The target is a DUF86 domain-containing protein from Chloroflexota.

Target sequence: MSNEFLDYVEDILDAMEKAEILLDGVTFDELVNDFRINFAVFRALEIVGEATKRLPMTLRDQYPDVPWKEMAGMRDRIIHGYDVVEYKIVWDTIKRRIPIVRPHIQQILEDYEGA

Starting nanobody, numbered sequentially along the chain: QVQLQESGGGLVQAGGSLRLSCAASGSGFTINIMGWYRQAPGKEREFVAGILRAGGATYADSVKGRFTISRDNAKNTVYLQMNSLKPEDTAVYYCAVLARDDDDDDGEDSVRNLYWGQGTQVTVSS

Backbone model:
Amino acid sequence: MSNEFLDYVEDILDAMEKAEILLDGVTFDELVNDFRINFAVFRALEIVGEATKRLPMTLRDQYPDVPWKEMAGMRDRIIHGYDVVEYKIVWDTIKRRIPIVRPHIQQILEDYEGA
Amino acid sequence: QVQLQESGGGLVQAGGSLRLSCAASGSGFTINIMGWYRQAPGKEREFVAGILRAGGATYADSVKGRFTISRDNAKNTVYLQMNSLKPEDTAVYYCAVLARDDDDDDGEDSVRNLYWGQGTQVTVSS
């Protein structure tokens, strides 16, 4: 139980799953124009970035194929200029990148719990 | 730039098997995750399976136990063995890789990009 960083891994997973749920059945136009969706999605991605920053580098070095740098910089990836959200990047992140990455983040919990 | 070429699609009867292959070409890239997505008519493209360089594999729930992903790192090739195929598996299957430019390893703010193949049709008849 010396692995307190697992709470941050759980926070990442929860936020990623919620981001996927928030866009399930949602069109790109709805993401852009419905603040109830885009505020929640932005907050979920912000949690991914902040929780990733809390992870020790020794953990991140054990899983080098996970895009930790991109995850930690999530706010910078989705905000362009003076607080302008790049919704195409938000869309691609949730619909394309998260589905192939999240299962490997889940594997981290399983590796530590199954040990 | 990473270029992807799928092969192995086709028409098969329900209960049958197919093996998809995807070869990645290009230099100066590290291919972190290789995987497969699929898109049925009128639906969004969905994740099917992914595999790390070290061999850790993950699957969508709908294909677990029927599909097996593997990769050959020396050939930069990913495979999808599809067994016990069902009509609902009918889709265009897209190879996808998450890769970074090797020059970005030295602390530059780098973006791993998701690259796509052209797709290969899999049709499962009743």
């Amino acid at each position: 139980m010396s692995n307190e960083f697992l709470d941050y891994v759980e926070d990442i997973l929860d936020a990623m799953e919620k981001a996927e749920i928030l866009l399930d059945g949602v069109t790109f136009d709805e993401l852009v124009n419905d603040f109830r969706i885009n505020f929640a999605v932005f907050r979920a991605l912000e949690i991914v970035g902040e929780a990733t920053k809390r992870l020790p580098m020794t953990l991140r070095d054990q899983y080098p194929d996970v895009p930790w740098k991109e995850m930690a910089g999530m706010r910078d990836r989705i905000i362009h200029g003076y607080d302008v959200v790049e919704y195409k990047i938000v869309w691609d992140t949730i619909k394309r990148r998260i589905p192939i990455v999240r299962p490997h983040i889940q594997q981290i919990l399983e590796d530590y719990e199954g040990a | 730039q990473v270029q992807l070429q799928e092969s192995g699609g086709g028409l098969v009867q329900a209960g049958g098997s197919l093996r998809l292959s995807c070869a990645a070409s290009g230099s100066g890239f590290t291919i972190n995750i290789m995987g497969w997505y699929r898109q049925a008519p009128g639906k969004e493209r969905e994740f099917v399976a992914g595999i790390l360089r070290a061999g850790g594999a993950t699957y969508a729930d709908s294909v677990k136990g029927r599909f097996t992903i593997s990769r050959d790192n020396a050939k930069n090739t990913v495979y999808l063995q599809m067994n016990s195929l069902k009509p609902e598996d009918t889709a265009v299957y897209y190879c996808a890789v998450l890769a970074r430019d090797d020059d970005d390893d030295d602390g530059e703010d780098s973006v791993r990009n998701l690259y796509w193949g052209q797709g290969t049709q899999v049709t499962v008849s009743s």

The structures and binding outcomes here were all computed, not measured.

## Round 1: T58S and R112E

We began with T58S in the binder's CDR2 and R112E in CDR3. Thr58 rested on the target's Pro103. Arg112 lay against the target's Pro67, formed a salt bridge with Glu70, and hydrogen-bonded to Pro64, Glu70 and Arg97.

Computed binding went down, so the starting design remained the baseline, our best so far. Ser58 kept its contact, but Glu112 held only Pro67 and Arg97. A negative charge near the target's Glu70 was a plausible cause, though neither edit was isolated.

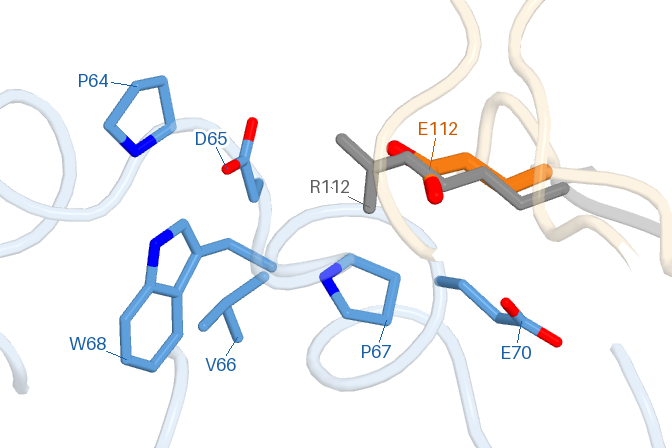
R112E near the target's Pro64, Pro67 and Glu70, with the old side chain gray, the new one orange and target residues blue. These views use one predicted model apiece and draw its polar contacts as dashes; only those that persist from model to model count as bonds in the text.

## Round 2: L98F and E108D

Both edits, L98F and E108D, fell in CDR3. Leu98 sat against the target's Pro67, while Glu108 only grazed its Lys69.

The predicted effect was strongly positive, and the pair entered the baseline. The binder shifted: Phe98 lay against the target's Arg96 and Arg97, and Asp108 made a salt bridge with Arg77. The binder's Tyr37 and Arg45 gained contacts with Arg96, and its Thr58 bonded to the backbone of Ile100, while its Asn32 left Asp65. Aromatic rings pack well on arginine, and acids complement its charge, so either edit or both could have helped.

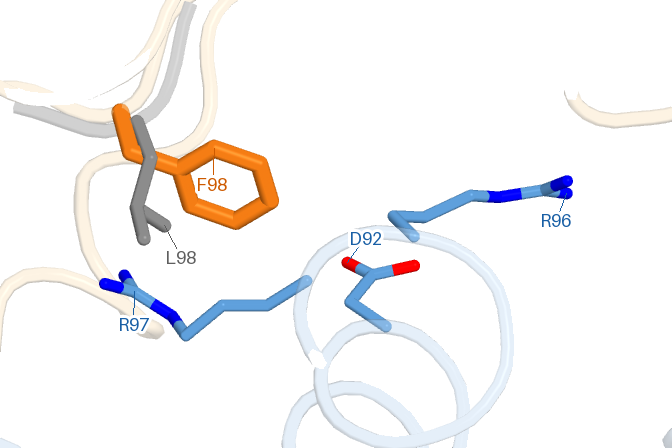
L98F beside the target's Asp92, Arg96 and Arg97, with the old binder laid onto the new pose.

## Round 3: M34V

M34V shortened a CDR1 residue that hardly reached the target's Ile100.

Computed binding held about level, and the baseline stood. Val34 was just as peripheral, which probably explained why the size change mattered so little.

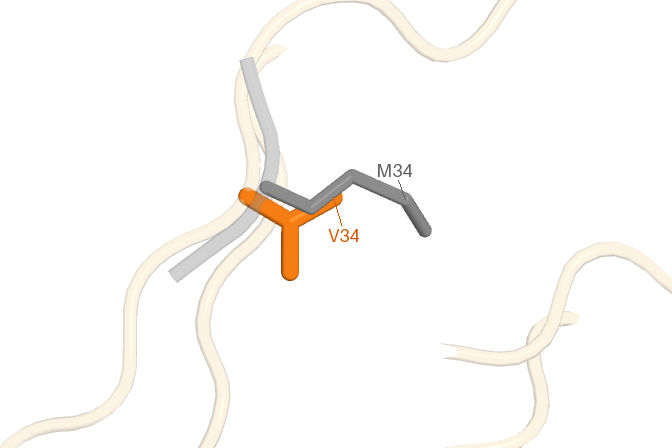
M34V, with no target residue close enough to be drawn.

## Round 4: D104E

Next came D104E in CDR3, where Asp104 hydrogen-bonded through its backbone to the target's Lys69.

The predicted effect was neutral, and we kept Asp104. Glutamate preserved the charge but made no lasting contact, suggesting that the bond had contributed little.

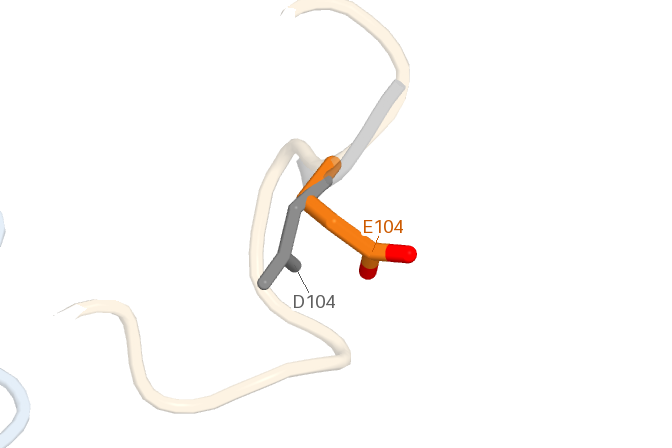
D104E, with no target residue near enough to show.

## Round 5: I51V and D108S

This round paired I51V in CDR2 with D108S in CDR3. Ile51 skimmed the target's Ile100, and Asp108 held the salt bridge to its Arg77.

Computed binding went down sharply, and neither edit was kept. Val51 merely brushed the target's His104, and Ser108 had no stable partner. Losing the charge pair was the readiest explanation, though trimming Ile51 might also have disturbed the support for CDR2.

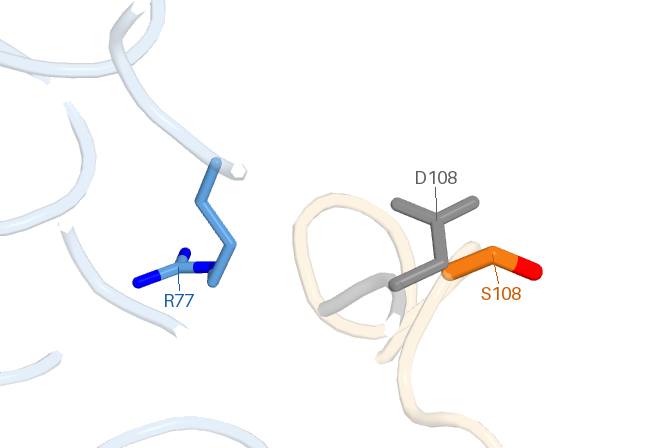
D108S and the target's Arg77.

## Round 6: G56T and D109W

G56T in CDR2 came with D109W in CDR3. Gly56 was at the fringe of the target's His104, while Asp109 also formed a salt bridge with Arg77.

The predicted effect was strongly negative, leaving the baseline in place. The pose moved, Thr56 grazed the target's Gln107, and Trp109 spread across Glu70, Met71, Met74, Arg97 and Val101. But the salt bridge was gone, and the binder's Tyr37 and Arg45 let go of Arg96. The new packing apparently could not repay those losses, although Thr56 may have carried its own cost.

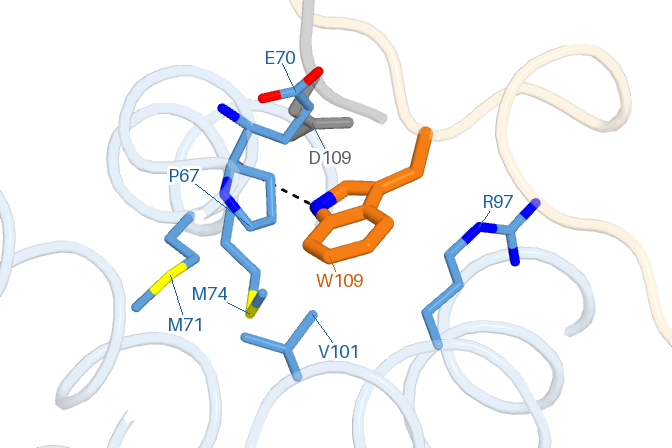
D109W among the target's Glu70, Met71, Met74 and Arg97, with the old binder laid onto the new pose.

## Round 7: T58S

T58S returned, now alone. Thr58 packed against the target's Ile100 and Pro103, and hydrogen-bonded to His104 and the backbone of Ile100.

Computed binding went up, and Ser58 joined the baseline. It made the same contacts, so they did not explain the gain. Perhaps shedding a methyl group let the hydroxyl sit more comfortably against the helix.

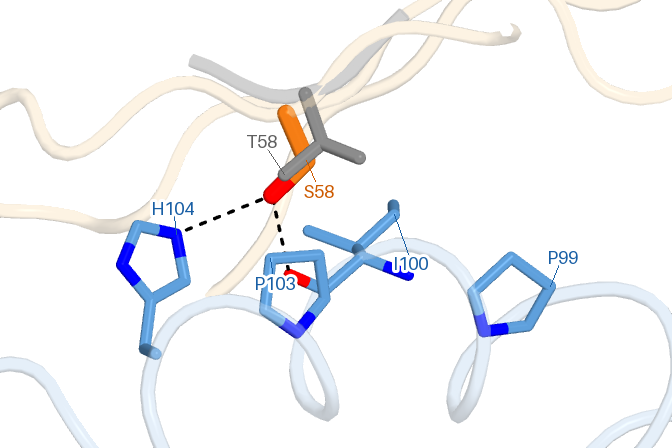
T58S against the target's Pro99, Ile100, Pro103 and His104.

## Round 8: R112T and L114P

R112T and L114P both changed CDR3. In the current pose, Arg112 leaned on the target's Ile89, and Leu114 on its Asp92 and Arg96.

Computed binding hardly moved, and the baseline stayed. Thr112 touched the target's Arg77 and bonded through its backbone to Arg97, while Pro114 kept Asp92 but lost Arg96. The edits might have been harmless individually, or might have cancelled out.

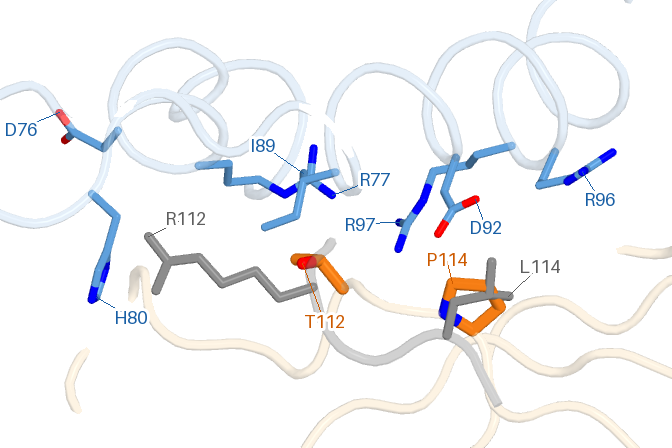
R112T and L114P near the target's Arg77, Ile89, Asp92, Arg96 and Arg97.

## Round 9: R112T

R112T was then made by itself, again replacing the arginine that rested on the target's Ile89.

This time the predicted effect was positive, and the edit was carried forward. Thr112 settled against the target's Glu70, bonding to both Glu70 and Arg97 through side chain and backbone. A small, neutral hydroxyl seemed to suit these oppositely charged partners better than a long, charged side chain. The comparison also implied that L114P had offset this gain in round 8.

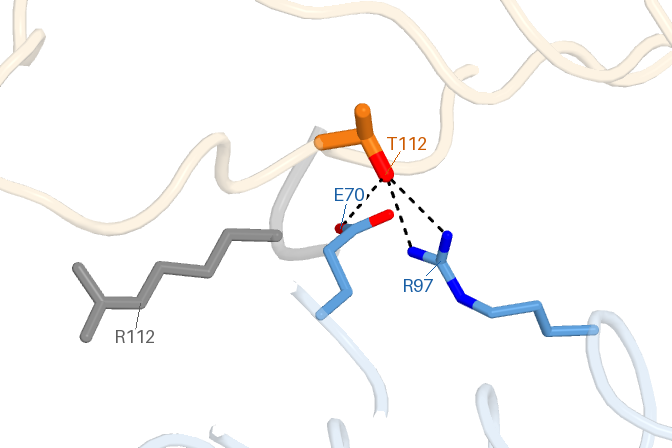
R112T with the target's Glu70 and Arg97, the old binder laid onto the new pose.

## Round 10: L52Y and G55D

In CDR2, L52Y was combined with G55D. Leu52 lay against the target's Asp65 and His104, and Gly55 just skirted Asp65.

Computed binding went down steeply, and we discarded both. Tyr52 added a contact with the target's Pro67, and Asp55 stayed marginal, but the binder's Ala54 lost its backbone bond to Asp65 and its Thr112 no longer packed on Glu70. The larger ring may have crowded the loop, or the new acid may have repelled Asp65.

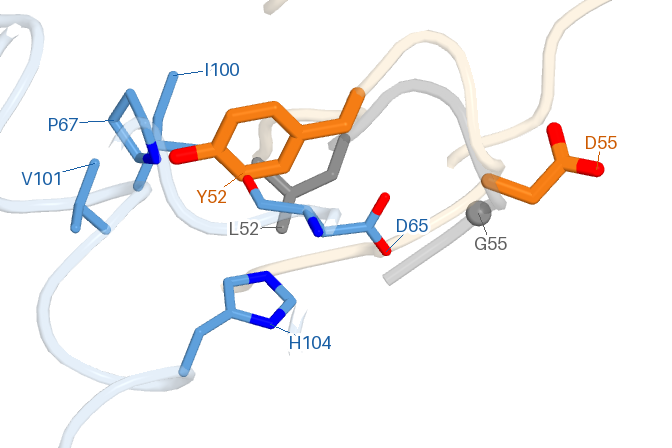
L52Y and G55D near the target's Asp65, Pro67 and His104.

## Round 11: L52Y and G56D

L52Y was now paired with G56D. Leu52 still contacted the target's Asp65 and His104, and the backbone of Gly56 bonded to His104.

Here the predicted effect was heavily negative, and the baseline held. The binder could not be placed reliably, so there were no contacts to interpret. Tyr52 was common to this round and the previous one, but each also replaced a glycine, whose flexibility the loop may have needed.

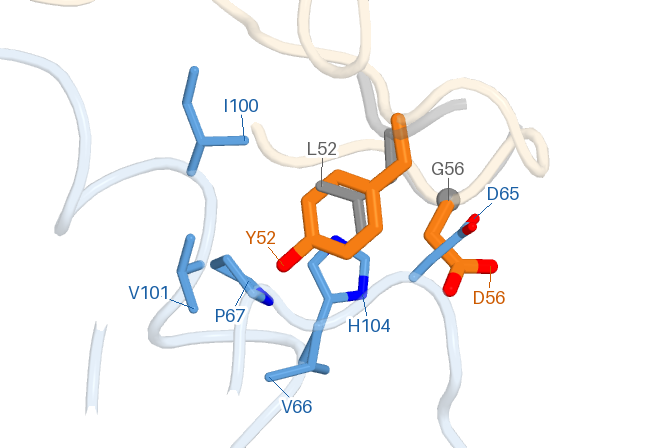
L52Y and G56D near the target's Asp65 and His104, with the variant laid onto the earlier design's pose.

## Round 12: I33R and L114F

I33R in CDR1 accompanied L114F in CDR3. Ile33 packed against the target's Ile100, and Leu114 against its Asp92 and Arg96.

Computed binding went down by a wide margin, so neither edit survived. No trustworthy pose emerged. Arginine may have put a charge into a hydrophobic contact, and phenylalanine may have been too bulky, but both ideas remained guesses.

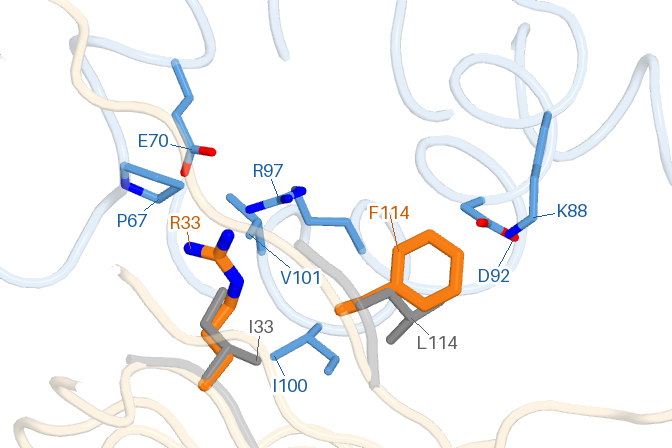
I33R and L114F near the target's Asp92, Arg97 and Ile100, with the variant laid onto the earlier design's pose.

## Round 13: V111Q

V111Q lengthened a CDR3 residue that only brushed the target's Glu70.

The predicted effect was negligible, and Val111 stayed. Gln111 came faintly within reach of the target's Glu70 and Arg77, apparently without finding a firm partner for its amide.

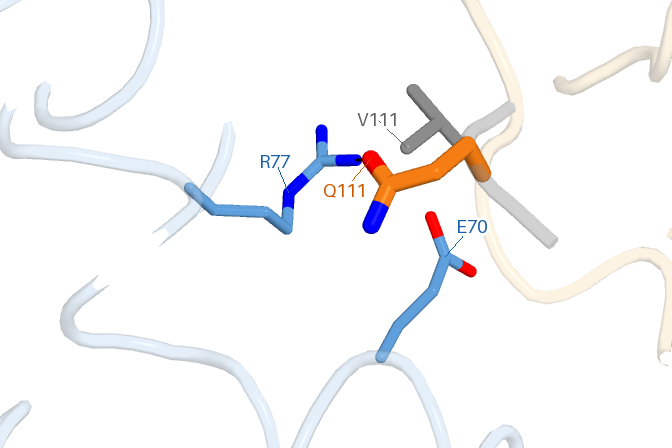
V111Q near the target's Glu70 and Arg77.

## Round 14: V111I

V111I put a slightly larger hydrophobic side chain at the same spot on the edge of the target's Glu70.

Computed binding was essentially unchanged, as was the baseline. Ile111 did pack against the target's Arg77, but with valine, glutamine and isoleucine faring alike, the position seemed to contribute little.

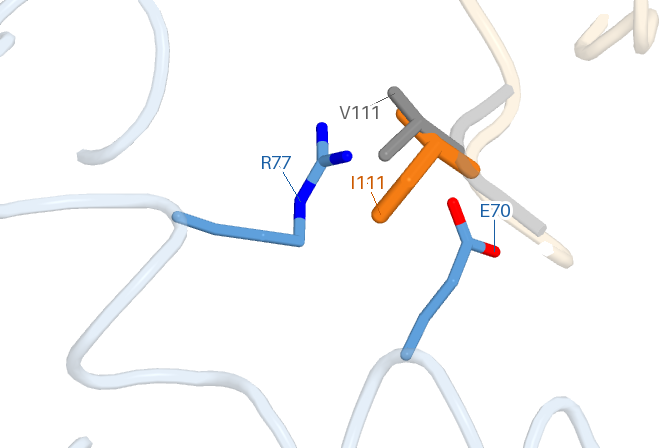
V111I near the target's Glu70 and Arg77.

## Round 15: L52P and F98L

L52P in CDR2 was joined by F98L, a reversal in CDR3. Leu52 touched the target's Asp65 and His104, and Phe98 its Arg96 and Arg97.

The predicted effect was negative, and the baseline was retained. Pro52 kept its partners, but the pose shifted and Leu98 returned to the target's Pro67. The binder's Arg45 lost Arg96, and its Ser58 lost Ile100. This partial return to the starting arrangement suggested that Phe98 helped set the pose, though proline could also have strained CDR2.

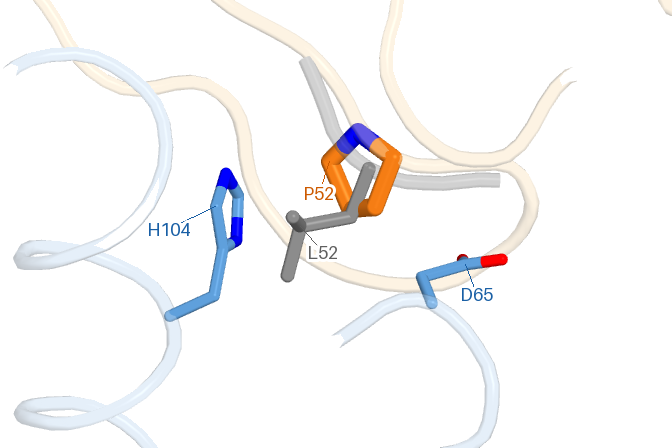
L52P beside the target's Asp65 and His104, with the old binder laid onto the new pose.

## Round 16: I51F and F98Y

I51F in CDR2 came with F98Y in CDR3. Ile51 scarcely met the target's Ile100, whereas Phe98 lay against its Arg96 and Arg97.

Computed binding went down markedly, and both edits were dropped. The pose was too uncertain to read. A ring at position 51 might have disrupted the nanobody's own packing, or the added hydroxyl at 98 might not have fitted.

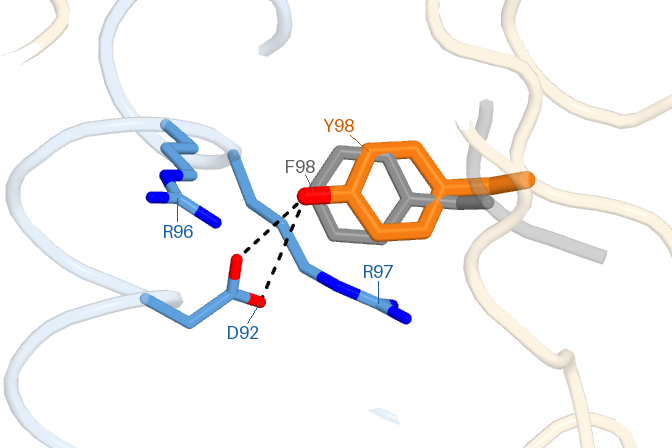
F98Y near the target's Asp92, Arg96 and Arg97.

## The resulting design

The best design came from round 9 and carried T58S, L98F, E108D and R112T. Its computed binding was far above that of the starting nanobody, and its interface was modelled with confidence.

Its sequence: QVQLQESGGGLVQAGGSLRLSCAASGSGFTINIMGWYRQAPGKEREFVAGILRAGGASYADSVKGRFTISRDNAKNTVYLQMNSLKPEDTAVYYCAVFARDDDDDDGDDSVTNLYWGQGTQVTVSS

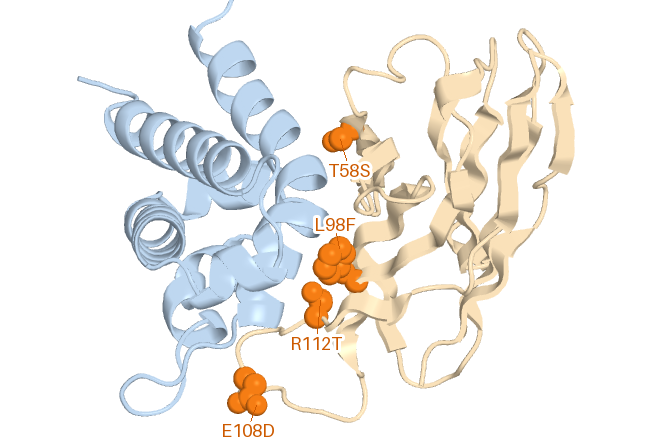
The whole final complex, with the target pale blue, the binder pale orange and side chains that differ from the start as orange spheres.

## What this target wants

The predictions favored a binder gripping the target's helical stretch from Asp92 to His104. The binder's Phe98 covered Arg96 and Arg97, with its Leu114 and framework residues Tyr37, Arg45 and Trp116 gathered around Arg96. Its hydrophobic Ile33 and Phe47 met Ile100, while Leu52 bridged Asp65 and His104.

Small hydroxyl side chains had the clearest support, since each raised computed binding as a single edit: serine at binder position 58, facing the target's Ile100 and His104, and threonine at 112, facing Glu70 and Arg97. Keeping aspartates at 108 and 109 also looked favorable, although their earlier salt bridges to Arg77 were not among the final design's main contacts. Binder positions 34, 104 and 111 tolerated the edits tried without gain.

On the weaker evidence of paired edits, the predictions argued against replacing the binder's Phe98 or Leu114, changing Ile51 or Leu52, giving up Gly55 or Gly56, or placing arginine at 33 or glutamate at 112. They favored preserving the hold on the target's Arg96 and Ile100 over adding bulk for extra contacts.